Biochemist: This site sets a proline-rich, largely nonpolar loop beside helices bearing both greasy and charged side chains. How does a binder cover such a surface without stranding those charges? The target is the PX domain of autophagy-related protein 20 from Gibberella zeae: YENPKLSILITDAGKSIESGGRYIVYTIKTGDLEVRRRYSEFASLRDALTRLHPTLIVPPIPEKHTMADYAANPTNAKQDQQIIDLRKRMLAVFLNRCRRMEEIRTDGVWWRFFDPNASWS

The starting design is a 64-residue minibinder: SEEILRALKQQFLDDEEFNAQLDAYVMQPDYNDSIGLTEEERARKDAEAFKEFMAFAKRKQAEQ

Folding the sequences together gives this model.
């Protein structure tokens, strides 16, 4: 799971009952590791990578307000699921493009994101 | 082509408008693939996006 050639999967995206159901949680698998992260944690990771590597073209993530539309409009469940699926795919693209960049793979902030026992913020 | 993008990013490192446009450009091929466009549609949109981004970049360079 520290192998740079292992692809990263987002296997699920849904509201967390344990968190009160207020936001989408993404289940991320890479090798034997499995972690759950919310959108703000992806944004924090990207912000950190951009600050630590200012000349690197860090892959972007989808916009935050698109992610919030699901929480604010439950009556559009079919359309909301299509939006969630797209965001899931784009977040997976972000992670997989990042893992292919040596500057990111060698950064401890990257590996903390995939550590299920580490506090992330 | 990545060499060209990195050189442009270095030139406009702190330019908020430039970085937003670069992010949009870099994301667009993956977005187009994610919404299921055909290979022909993706190629056409990718070519259009490249032309638009390079035109924008040339305008930013001329403003310096």
């Amino acid at each position: 799971y520290e192998n740079p050639k292992l692809s990263i999967l987002i296997t699920d995206a849904g509201k967390s009952i344990e968190s009160g159901g207020r936001y989408i949680v993404y289940t991320i698998k890479t090798g034997d590791l499995e972690v759950r992260r919310r959108y703000s944690e992806f944004a924090s990771l990207r912000d950190a990578l951009t600050r630590l590597h200012p000349t690197l073209i860090v892959p972007p993530i989808p916009e935050k307000h698109t992610m919030a539309d699901y929480a604010a409009n439950p009556t559009n469940a079919k359309q909301d699921q299509q939006i969630i699926d797209l965001r899931k795919r784009m977040l997976a693209v972000f992670l997989n493009r990042c893992r292919r960049m040596e500057e990111i793979r060698t950064d401890g902030v990257w590996w903390r994101f995939f550590d299920p026992n580490a506090s992330w913020s | 082509s990545e060499e060209i993008l990195r050189a442009l990013k270095q030139q406009f490192l702190d330019d908020e408008e430039f970085n937003a446009q670069l992010d949009a450009y870099v994301m667009q091929p993956d977005y187009n693939d994610s919404i299921g466009l055909t290979e022909e549609e993706r190629a056409r949109k990718d070519a259009e996006a490249f032309k638009e981004f390079m035109a924008f970049a040339k305008r930013k360079q001329a403003e310096q």

Structural biologist: Every structure and binding effect I describe is a computed prediction, not a measurement.

Biochemist: Binder K9, in the first helix, lies against target T55, L56 and I57. If I introduce K9L, does binding go down?

Structural biologist: Yes, predicted binding drops sharply, so the starting design stays. The variant has no reliable placement, leaving the cause uncertain. Perhaps branched leucine cannot follow the loop as flexible lysine does.

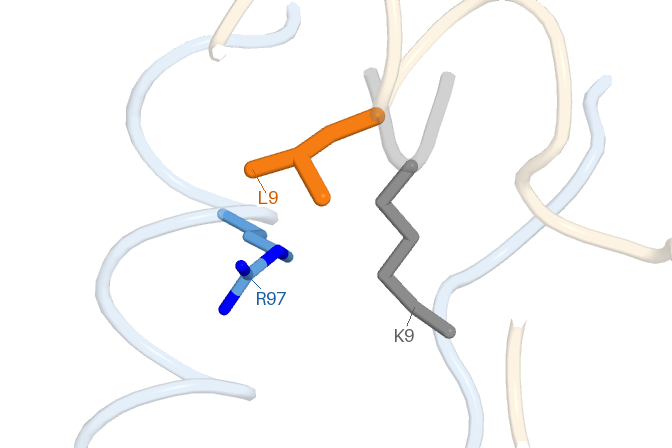
K9L near target R97, with the old binder overlaid on the new pose, the old side chain gray, the new orange and target residues blue. Dashes in these pictures mark polar contacts in a single prediction; the text goes by what most predictions agree on, which may be fewer bonds.

Biochemist: Binder D23, in the second helix, forms a salt bridge with target R46 and touches P60. Is D23Y expected to increase affinity?

Structural biologist: No, a large decrease is expected, and no convincing bound arrangement emerges. Tyrosine removes the charge, but the trouble may be fitting its large ring.

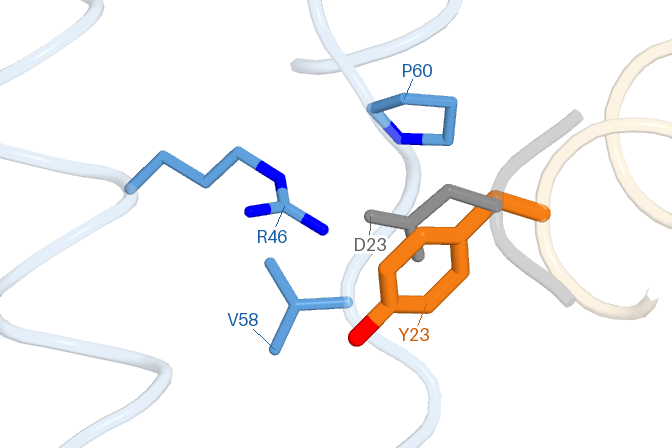
D23Y with target R46, V58 and P60.

Biochemist: Along that helix, D30 contacts target M90 and V93 and pairs with R97. Would a D30M variant lose its grip?

Structural biologist: No, its predicted grip tightens, making it the current lead. Methionine reaches target P59, P60, V93, F94 and R97, probably filling a nonpolar patch that suits aspartate poorly. Binder D33 takes over the salt bridge, while binder K9 loses target I57.

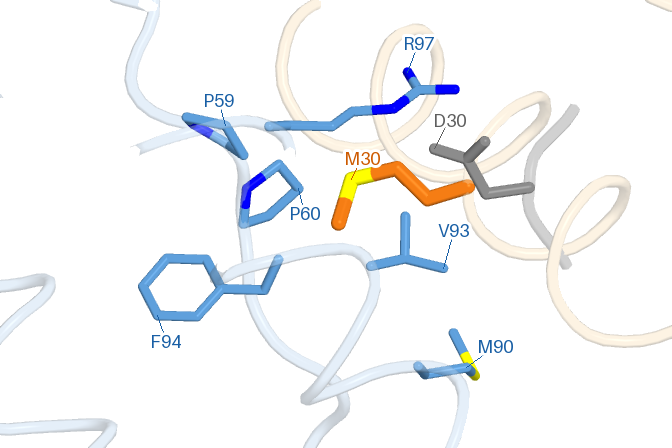
D30M with target P59, P60, M90, V93, F94 and R97.

Biochemist: M30Q puts glutamine in that same patch, between the target's prolines and F94. Would you keep it or drop it?

Structural biologist: Drop it and retain M30; predicted binding suffers badly. The binder cannot be placed with confidence. Glutamine plausibly offers neither methionine's greasy surface nor aspartate's charge.

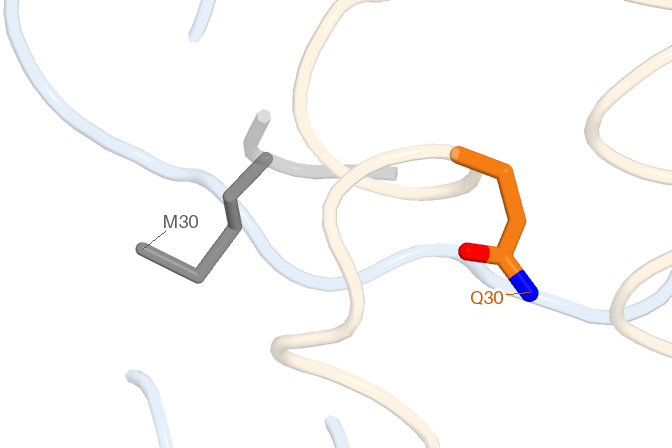
M30Q, with the old binder overlaid on the new pose and no target residue near enough to draw.

Biochemist: Binder S34, also in the second helix, makes a backbone hydrogen bond to target R89. Would S34V be a step backward?

Structural biologist: No, a predicted step forward, so D30M/S34V becomes the current lead. Valine keeps that bond and rests against target R89 and M90, which likely buries more nonpolar surface.

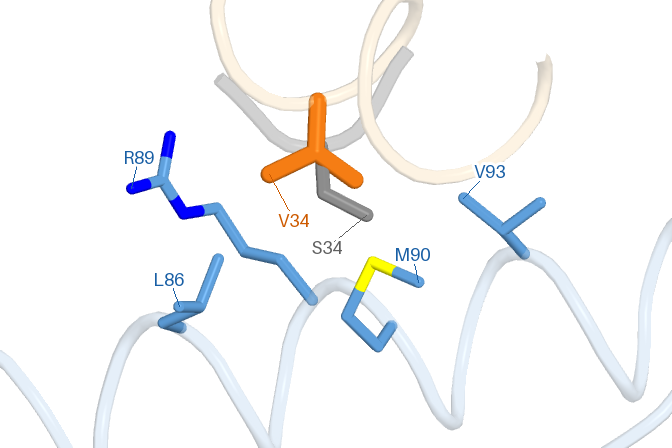
S34V with target L86, R89, M90 and V93.

Biochemist: In the binder's first helix, Q10 touches target T55. If Q10K were the only difference from the current lead, would binding remain the same?

Structural biologist: Yes, computed binding is about the same, and Q10 stays. Lysine touches the same threonine, apparently gaining nothing from its charge.

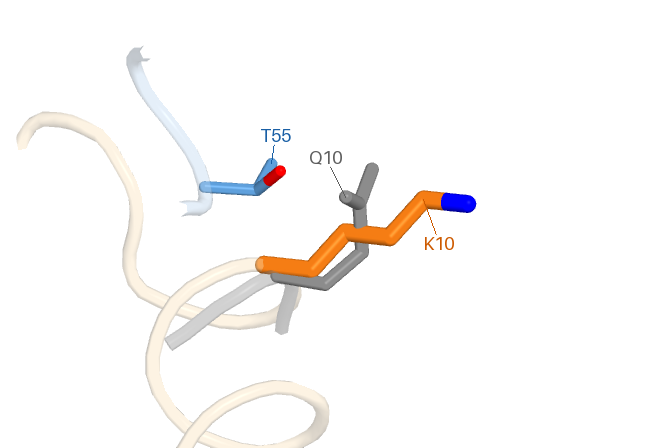
Q10K with target T55.

Biochemist: L13, in a binder loop, leans on target P54. If I introduce L13S, does binding go down?

Structural biologist: No, it is predicted to hold steady, and the current lead stands. Serine makes no lasting contact, and binder R6 loses target L56, suggesting that both contacts are dispensable.

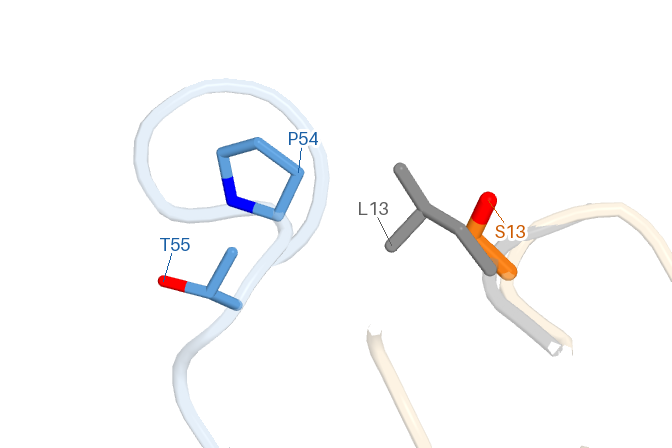
L13S with target P54 and T55.

Biochemist: Is L13P, replacing that same leucine beside target P54, expected to increase affinity?

Structural biologist: No, little change is expected, so leucine remains. Proline has no steady partner either. Binder M27 and Y31 pick up target Y70, with Y31 hydrogen bonding to its backbone, while binder R6 and K9 lose target L56. Those shifts may cancel.

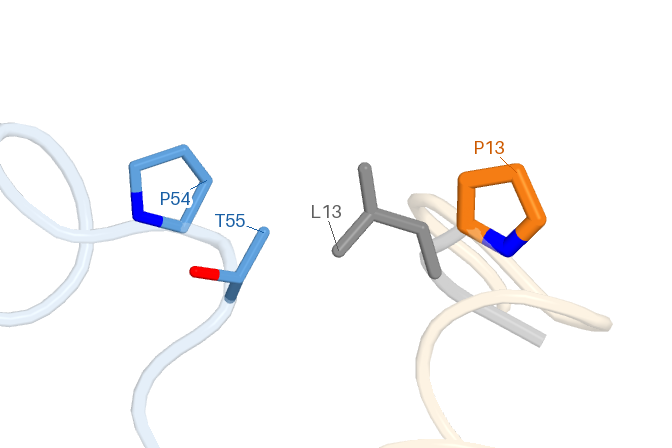
L13P with target P54 and T55.

Biochemist: M27, in the binder's second helix, spans target P60, I61, P62 and M90. Would an M27V variant lose its grip?

Structural biologist: No, its modelled grip stays about the same, and the substitution is not carried forward. Valine retains only target P60, while binder V34 gains target L86. Methionine's extra reach seems to matter little here.

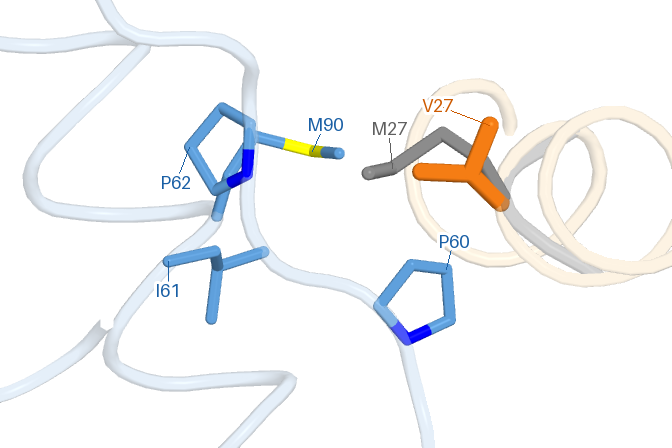
M27V with target P60, I61, P62 and M90.

Biochemist: Binder R6, in the first helix, hydrogen bonds to the target's T55 backbone, lies along L56 and I57, and pairs with E103. Would you keep R6W or drop it?

Structural biologist: Either way; predicted binding hardly shifts, so R6 stays. Tryptophan only grazes target T55 and I57, and several neighboring contacts disappear. Binder Q10 now bonds to the target's T55 backbone, which may partly compensate.

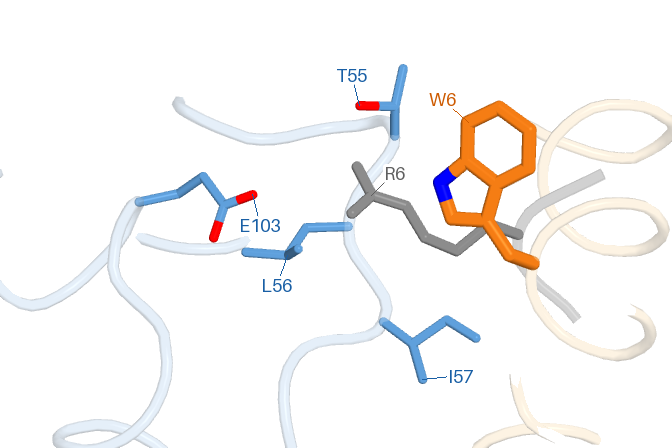
R6W with target T55, L56, I57 and E103.

Biochemist: P29, in the binder's second helix, just brushes target R97. Would P29L be a step backward?

Structural biologist: No, it is a predicted step forward and joins the current lead. Leucine also just brushes that arginine, so its own contacts don't explain the gain. Removing proline may let the helix settle better: binder V26 gains target P59, and binder M30 gains target M90.

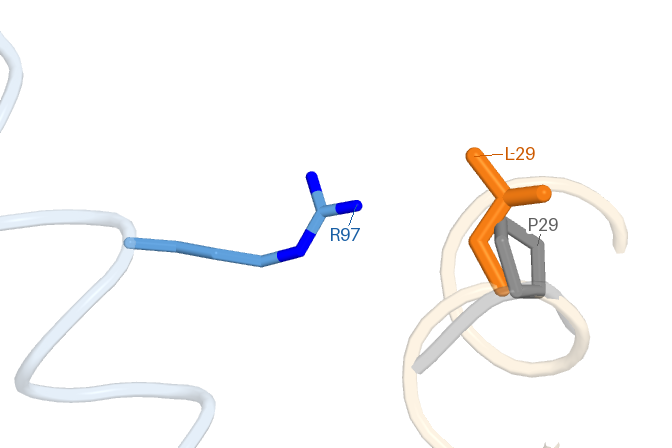
P29L with target R97.

Biochemist: This round returns to binder D23, still paired with target R46 and touching P60. With D23V as the only difference, would binding remain the same?

Structural biologist: Yes, roughly the same in the prediction, and D23 stays. Valine keeps the contact with target P60 without the salt bridge, so that charge pair appears optional in this design.

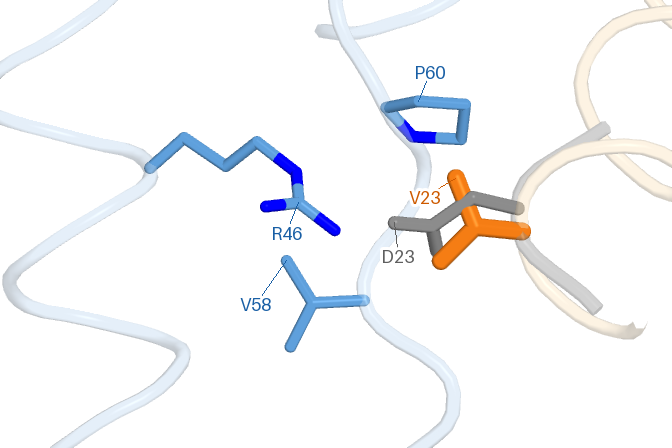
D23V with target R46, V58 and P60.

Biochemist: In the current lead, D33 on the second helix only skims target V93. If I introduce D33E, does binding go down?

Structural biologist: No, computed binding holds steady, leaving the current lead unchanged. Glutamate lies against target V93 and forms a salt bridge with R97. That may be offset because binder R42 now sits near the same positive charge, while binder V26 and M30 lose target P59 and M90, respectively.

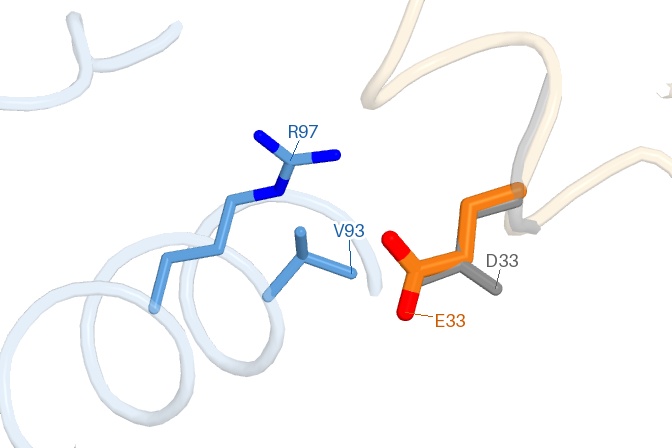
D33E with target V93 and R97.

Biochemist: Is D23W, replacing the binder aspartate that meets target R46 and P60, expected to increase affinity?

Structural biologist: No, a large decrease is expected. Tryptophan contacts target I57 instead, and binder R6 and K9 both lose that residue. Since valine is tolerated here and tyrosine is not, bulk is a likelier cause than lost charge.

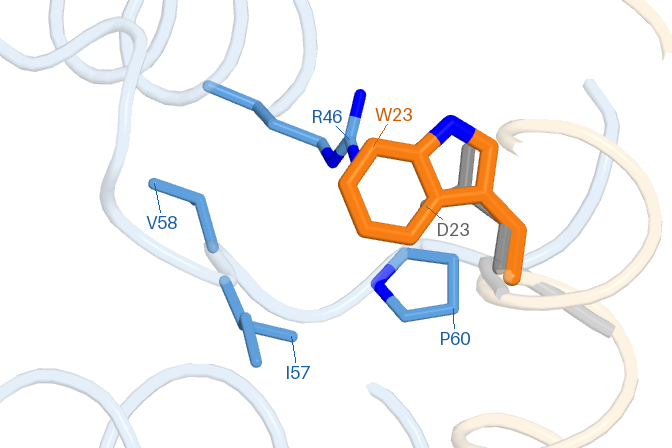
D23W with target R46, I57, V58 and P60.

Biochemist: Which design ranks best overall?

Structural biologist: P29L/D30M/S34V, which has a confidently modelled interface and is predicted to bind far better than the start. Its sequence is: SEEILRALKQQFLDDEEFNAQLDAYVMQLMYNDVIGLTEEERARKDAEAFKEFMAFAKRKQAEQ

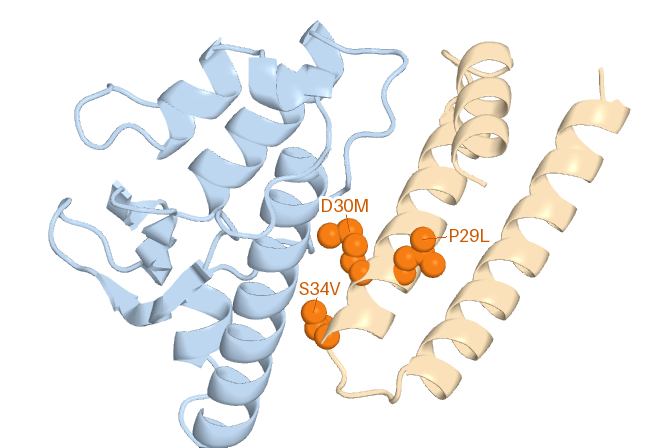
The whole final complex, with the target pale blue, the binder pale orange and the P29L/D30M/S34V side chains as orange spheres.

Biochemist: So what does this target want from a binder?

Structural biologist: The predictions favor a nonpolar helical face, formed by binder V26, M27, M30, Y31 and V34, covering target P59, P60, L86, M90, V93 and F94. They prefer flexible, greasy methionine at binder position 30, compact valine at 34 beside target R89 and M90, and leucine over proline at 29, possibly for the helix's shape. On the first helix, they favor keeping K9 along the target's T55 to I57 stretch.

Binder positions 6, 10, 13, 27 and 33 tolerate the substitutions tried, and individual salt bridges seem to count for less than fit. Position 23 appears to need a small side chain, charged or not. The predictions argue against large aromatic rings there, glutamine at 30 and leucine at 9.